Designing a minibinder against an Aha1-like protein from Tistrella

An exposed proline near the end of a strand marks this site, offering its nonpolar ring beside a methionine and close to a patch of charged and polar side chains. The target is the Activator of Hsp90 ATPase homologue 1/2-like C-terminal domain-containing protein from Tistrella, and the binder is a 63-residue minibinder. All structures and effects described here are computed predictions, and none is confirmed by experiment.

Target sequence: MNVTDRIIRLKVDLAADRQTVWEALTGAQHVQAWWGRHVSLTPRAGGRLFVRGDGREQSRQVRGRVLRWSPPSALELAWADAAWPAETRVNIRLMPTPDGDTRLQLDHVGWSGFEDKARLHLMQAAERDWTARLDRLEDYLRAGDIAGTVSQAQSGGARAW

Starting design: SKEKALKKTIKYFKAMLQYSKEGLEIAENPEKYSPSSHLFNKEDMEKGIKNFKFLIKIYEKLL

Backbone model:
């Protein structure tokens, strides 16, 4: 049994600087554009996060709060799905790259309160959900910063992008 | 150009210096920044500050 199997860790290189990535992660209009309209975040320390299930992800209903607010470098969230027996934590770090872009590292931790079989199943599902979310974020940053698509989505509301 | 590449490298070192300073603040203040302060190692951040300050100084002389 591998002791490190209690951490989900994902890394993605994003084609935007840390401030732009931070705004995409924390601005309500941005979050709703790339993640979805089923997500609301109050962008401050102690702010609340809600994710309602939309049928695409394994998550059903997430209630969370902002545990750490350290722009533009670090964001930490308490993260509890309604179907889960315990609360977890999601840590996001933004590191600059030589190209002036950002490497995002996401750690989802706090799985020790879960039974072994359920833990592995739920971690695998959560990892798939995070992978999909980070892919959407990557696509959003690639398109929105260059083409002004974010501005159109905010004003019209007709397109997700 | 060589000058453009040097300026880009200096800009990166300055960004890494700032990142290291931010990480040190988080690592040194767990009361403010939560139990997850272990994600930022104090010694690594201190080394980063020292090293990137030095690199900036050296590389700026090359311009």
């Amino acid at each position: 049994m591998n002791v490190t199997d209690r951490i989900i860790r994902l890394k993605v290189d994003l084609a935007a600087d840390r401030q732009t990535v931070w705004e995409a992660l924390t601005g309500a209009q941005h979050v709703q554009a790339w993640w979805g309209r089923h997500v609301s975040l109050t962008p401050r320390a102690g702010g609340r996060l809600f994710v309602r299930g939309d049928g695409r992800e394994q998550s059903r209903q997430v209630r969370g709060r902002v545990l750490r607010w350290s722009p533009p470098s670090a964001l930490e969230l308490a993260w509890a799905d309604a179907a889960w027996p315990a609360e977890t934590r999601v840590n996001i770090r933004l590191m600059p790259t030589p190209d002036g872009d950002t490497r995002l590292q996401l750690d989802h931790v706090g799985w020790s309160g879960f039974e072994d079989k359920a833990r592995l199943h739920l971690m695998q599902a959560a990892e798939r959900d995070w992978t999909a979310r980070l892919d959407r974020l990557e696509d959003y940053l690639r398109a929105g910063d260059i083409a002004g698509t974010v501005s159109q989505a905010q004003s019209g509301g007709a397109r997700a992008w | 150009s060589k000058e453009k590449a040097l300026k880009k490298t200096i800009k990166y070192f300055k960004a890494m210096l700032q990142y290291s300073k931010e990480g040190l603040e988080i690592a040194e203040n767990p009361e403010k920044y939560s139990p997850s302060s272990h994600l930022f190692n104090k010694e690594d951040m201190e080394k980063g500050i020292k090293n990137f300050k030095f690199l900036i100084k050296i590389y700026e002389k090359l311009l």

The binder meets the target with its first helix and the loop that follows. Along the helix, binder K8 lies against target D99, Y12 against T97 and P98, A15 against P96, and M16 and Y19 against M95 and P96. Binder E22 forms a salt bridge with target R18 and a hydrogen bond with S73. In the loop, binder Y33 rests on target R68, S34 hydrogen bonds to E76, and S36 to E76 and N91. Binder L39 touches target N91 and makes a backbone hydrogen bond with R93, on which binder F40 also rests. Every swap is in the binder, and each variant is built from and compared with the best design so far.

The variant A15D+S34N is disfavored by the calculation. The model no longer places the binder with confidence, so new contacts cannot be read. Aspartate puts a charge where alanine meets the nonpolar ring of target P96, and asparagine may fail to reproduce the serine's hydrogen bond to target E76. Either swap, or both, could be responsible.

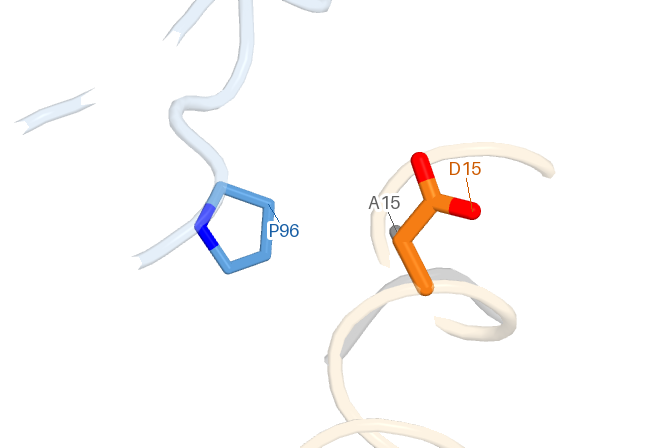
A15D beside target P96, with the variant laid onto the earlier pose, the old side chain in gray, the new one in orange and target residues in blue. Each close-up shows one of several predicted models, with close polar atoms joined by dashes; the discussion ignores those that don't recur across predictions.

With Y19E, predicted affinity falls. The tyrosine ring covers target M95 and P96, and with glutamate there is no reliable binding pose. A carboxylate prefers water to such a nonpolar surface, and the loss of the broad ring probably adds to the cost.

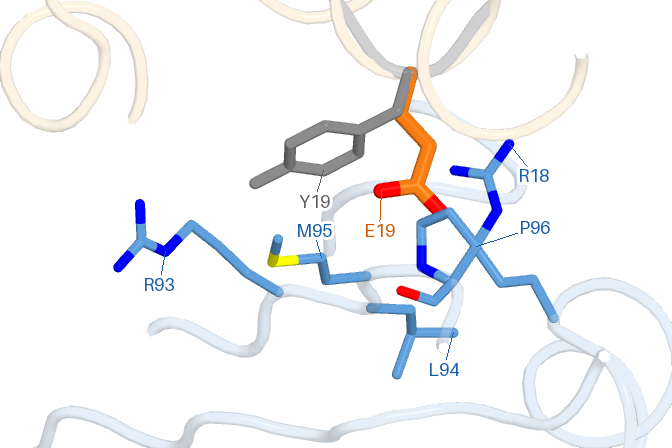
Y19E overlaid on the earlier pose, with target R18, R93, L94, M95 and P96.

A15Y is predicted to be deleterious. Alanine sits directly against target P96, whereas the tyrosine variant has no dependable placement. A likely reading is that the helix passes too close to the proline to admit a large ring.

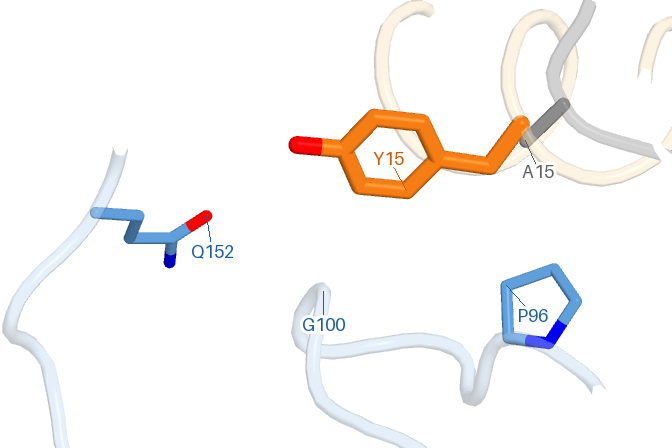
A15Y with target P96, G100 and Q152.

E22Q+S36N is expected to hurt. Glutamine keeps the shape of E22 but lacks the charge that pairs with target R18, while asparagine changes the reach of a side chain that hydrogen bonds to target E76 and N91. The resulting pose is uncertain, and the two effects cannot be separated.

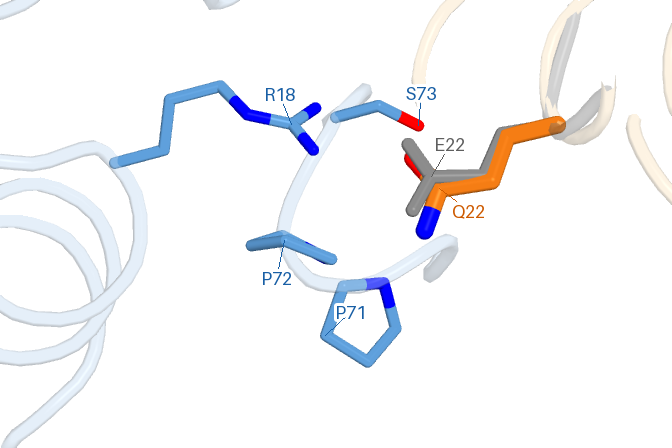
E22Q superimposed on the earlier pose, near target R18, P71, P72 and S73.

F40W is favored by the calculation. Phenylalanine lies against target R93, and tryptophan keeps that contact while also reaching target A74. Aromatic rings suit the long chain and flat charged end of arginine, and the larger indole plausibly covers more of this surface. The swap is carried forward into the best design so far.

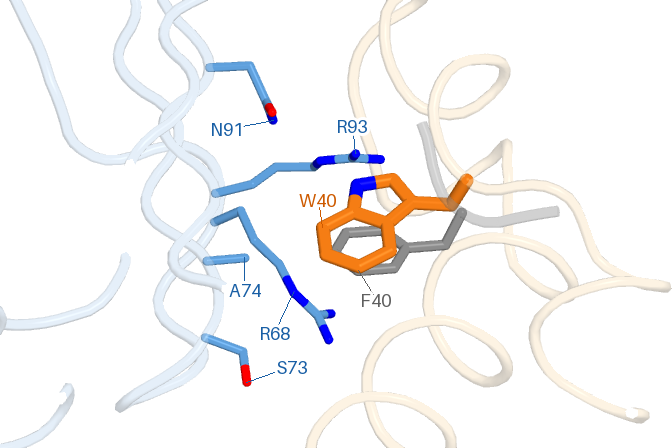
F40W with target R68, S73, A74, N91 and R93.

E22Y makes the design much less likely to bind, by the model. In the design carrying W40, binder E22 touches target S73 and hydrogen bonds to it, but with tyrosine the model finds no convincing arrangement. The ring may be too bulky for that spot, and it removes a negative charge from an arginine-rich neighborhood.

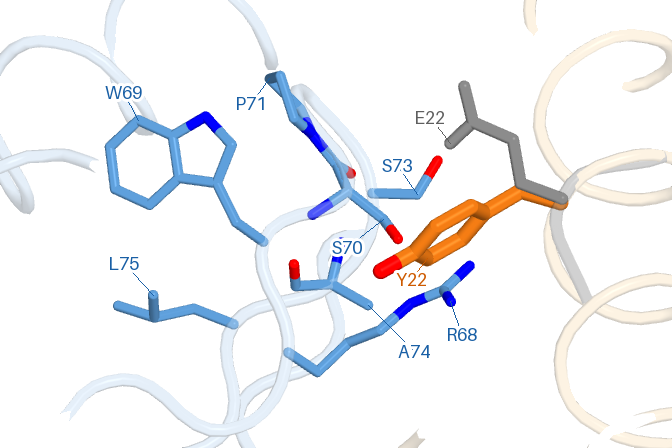
E22Y laid onto the earlier pose, with target residues including R68, S70, S73 and A74.

A15Y, now in the presence of W40, is strongly disfavored by the calculation. The close fit of alanine against target P96 again gives way to an unreliable pose. The tryptophan in the loop apparently cannot make up for a large side chain at this point on the helix.

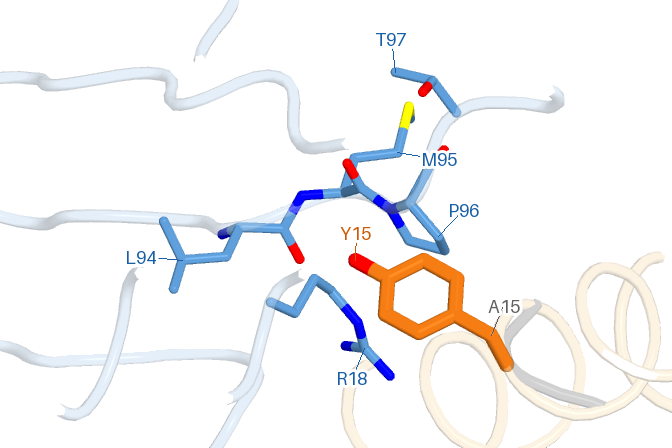
A15Y overlaid on the earlier pose, with target R18, L94, M95, P96 and T97.

With E22L, predicted affinity falls sharply. A leucine side chain cannot make the glutamate's hydrogen bond to target S73, and the complex becomes uncertain. Since both leucine and tyrosine fare badly, the position seems to need the carboxylate's charge or bonding geometry more than it needs nonpolar surface.

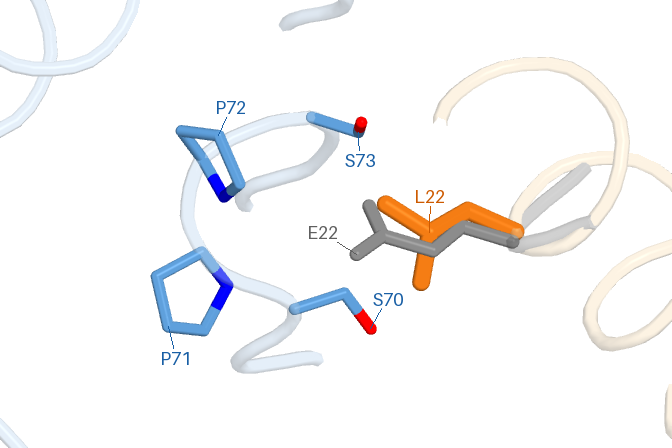
E22L superimposed on the earlier pose, beside target S70, P71, P72 and S73.

Y12P+S34M is predicted to be highly deleterious. Binder Y12 spreads over target P96, T97 and P98, and binder S34 hydrogen bonds to target E76; the variant has no trustworthy pose. Proline removes the ring and tends to break a helix, while methionine lacks the serine's hydroxyl. Both are plausible causes, and neither is tested alone.

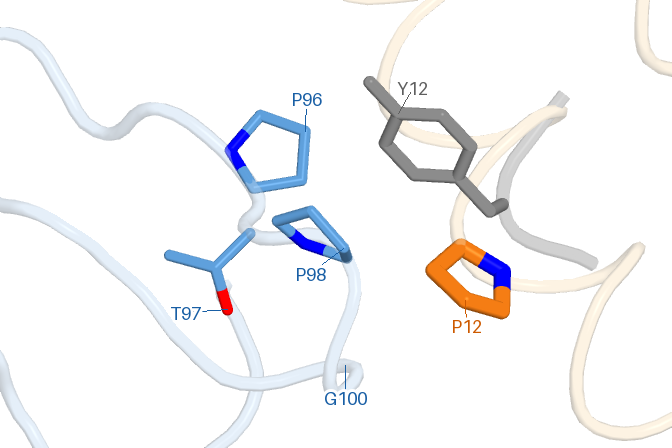
Y12P with target P96, T97, P98 and G100.

W40G is expected to hurt. Glycine has no side chain to replace the indole against target A74 and R93, and the model cannot settle the binder on the target. Extra flexibility in the loop may contribute too. Together with F40W, this suggests that position 40 benefits from a large aromatic surface.

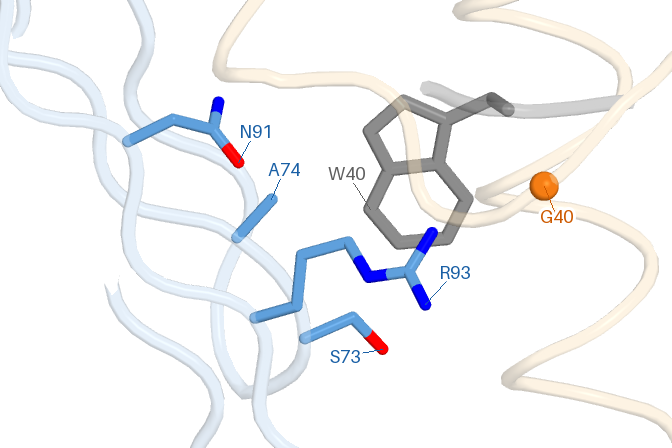
W40G laid onto the earlier pose, with target S73, A74, N91 and R93.

The calculation strongly disfavors Y19D. Tyrosine here lies across target L94, M95 and P96, and with aspartate no clear binding mode remains. As with glutamate, the probable trouble is that a smaller, charged group replaces a ring on a nonpolar stretch.

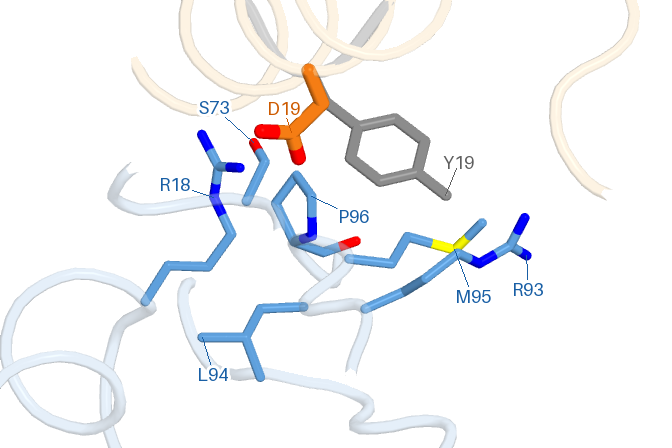
Y19D overlaid on the earlier pose, with target R18, S73 and R93 through P96.

Q18Y leaves the design far less likely to bind, by the model. Binder Q18 only grazes target R18, yet the tyrosine variant cannot be placed reliably. So light a contact does not explain so large an effect, although crowding at the rim of the interface is one possibility.

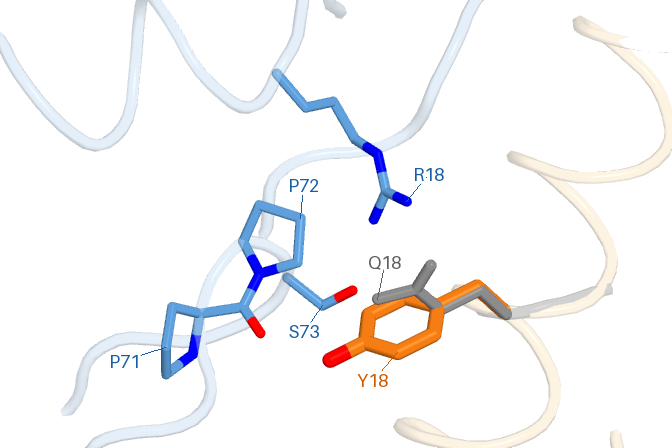
Binder Q18Y superimposed on the earlier pose, near target R18, P71, P72 and S73.

M16Q is predicted to be deleterious. Methionine leans on target P96, and with glutamine the pose is in doubt. The two side chains are similar in length, which points to polarity as the likely problem, since an amide is a poor partner for a proline ring.

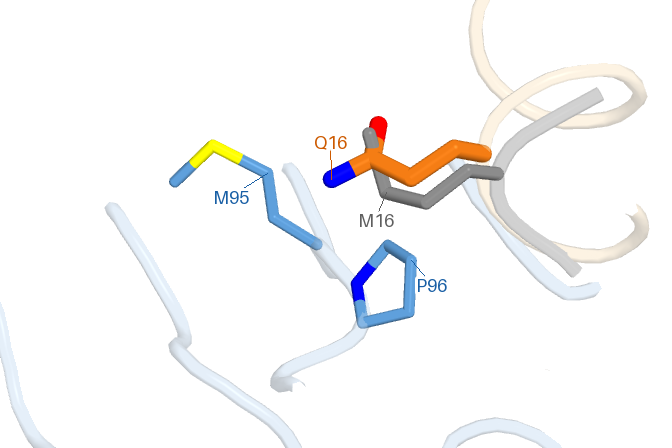
M16Q with target M95 and P96.

L39V is predicted to be about neutral. Binder L39 makes a backbone hydrogen bond with target R93 and touches D107, whereas the shorter valine only brushes target R9, R93, Q105 and D107. Elsewhere, binder Y19 gains a hydrogen bond to target R93, binder S36 switches its hydrogen bond from target E76 to N91, and binder Y33 leaves target R68. These gains and losses may roughly cancel, and the best design so far keeps its leucine.

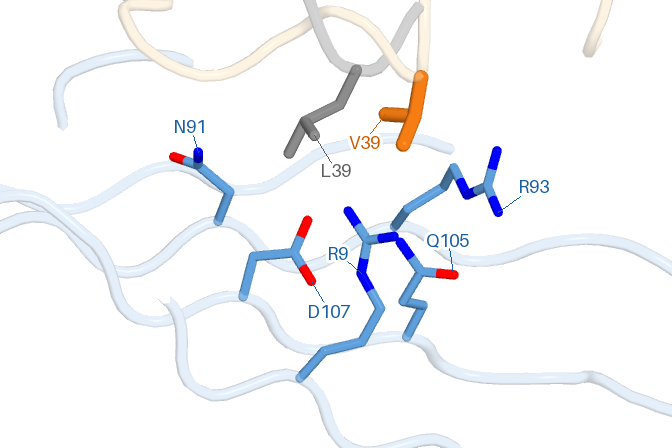
L39V with target R9, N91, R93, Q105 and D107.

With S36E+N41D, predicted affinity rises sharply. Binder position 36 gives up its hydrogen bond to target E76 without finding a stable new partner, and position 41 has no lasting target contact before or after. The binder shifts, however. Its K8 gains a salt bridge with target D99, and its Y19 both rests on and hydrogen bonds to target R93. Meanwhile binder E25 loses a salt bridge with target R68, and binder P35 leaves target R89.

The added negative charge may suit a surface with several arginines, or the altered loop may let the helix seat differently. Direct contacts at the swapped positions do not account for the gain, and neither swap can be credited alone. Both are carried forward, together with W40.

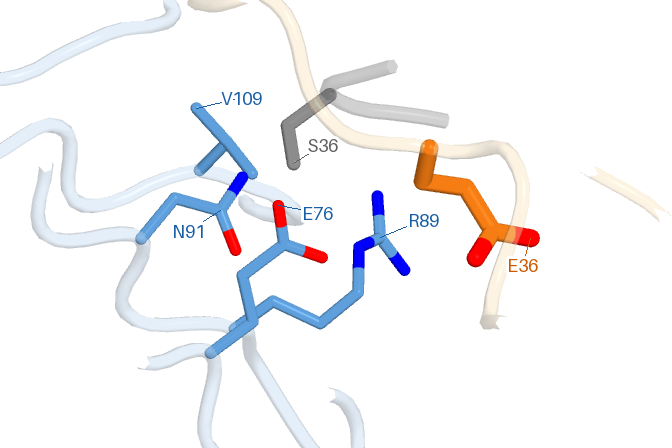
S36E with target E76, R89, N91 and V109.

E28K is predicted to be beneficial. Neither glutamate nor lysine holds a persistent target contact from this position at the end of the first helix. Elsewhere, binder Y33 gains contact with target L67, while binder Y19 loses its hydrogen bond to target R93 and its contact with L94. The contacts offer no clear explanation, though a positive charge is often comfortable at the C-terminal end of a helix and might steady the binder itself. K28 joins the best design so far.

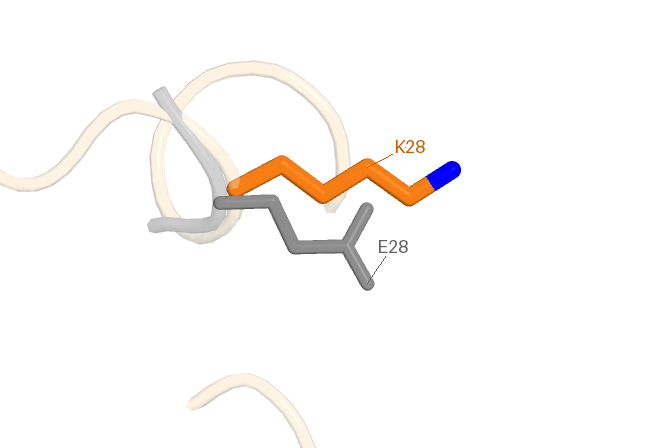
E28K, with no target residue close enough to be drawn.

Y19D, made on this updated design, is expected to hurt greatly. The tyrosine now lies against target R18, R93, M95 and P96, and the aspartate variant again lacks a credible pose. Nearby arginines might seem to invite an acid, but the ring's broad contact appears to be worth much more than any charge pairing that aspartate could offer.

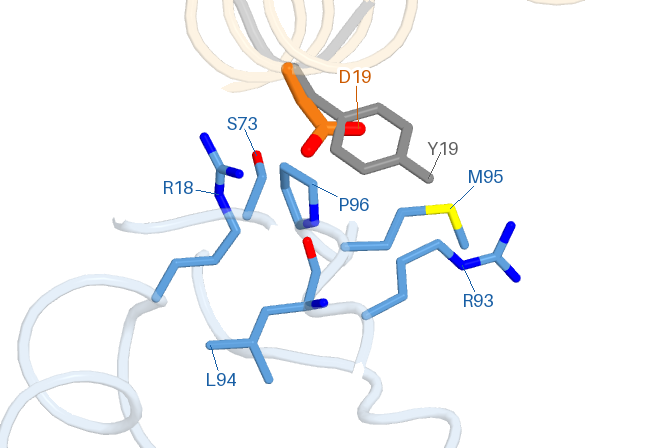
Y19D laid onto the earlier pose, with target R18, S73 and R93 through P96.

The best design overall is E28K+S36E+F40W+N41D. The calculation favors it strongly over the starting design and models its interface with confidence.

Final design: SKEKALKKTIKYFKAMLQYSKEGLEIAKNPEKYSPESHLWDKEDMEKGIKNFKFLIKIYEKLL

In this complex the binder's first helix still runs along target M95 to D99, and binder E22 pairs with target R18 and hydrogen bonds to S73. Binder I26 rests on target R68 and S70, and binder N29 makes a backbone hydrogen bond with R68. Binder E31 forms a salt bridge with that same arginine, although it also sits against the like-charged target E76. Further along the loop, binder Y33 lies on target L67 and R89, and binder E36 now touches target I7 and V109. Binder S34 and S37 hydrogen bond to target N91, with S37 also reaching target D107.

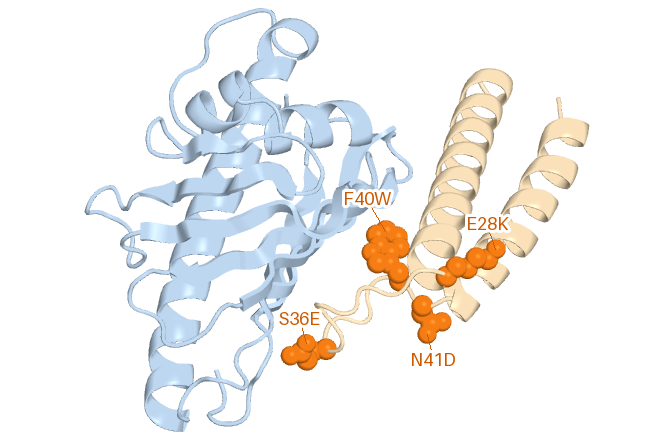
The whole final complex, with the target in pale blue, the binder in pale orange and the side chains that differ from the start as orange spheres.

Against this target, the predictions favor a binder that covers M95, P96 and their neighbors with a closely fitted, largely nonpolar helix face. That means a small alanine at binder position 15, a nonpolar chain such as methionine at 16 and a tyrosine ring at 19. Tyrosine at 12 extends the cover to target P98, although its contribution is not isolated. Charged residues flank this face, with binder K8 meeting target D99 and binder E22 meeting target R18 and S73.

In the binder's loop, the predictions favor tryptophan at 40 against target S73, A74 and R93, and they accept leucine or valine at 39. They also favor E36 and D41 as a pair, and lysine at the helix end at 28, for reasons that may be indirect. The swaps to avoid, by the model, are an acid at 19, a bulky ring at 15 or 18, a polar amide at 16, leucine or tyrosine in place of the glutamate at 22, and removal of the aromatic side chain at 40.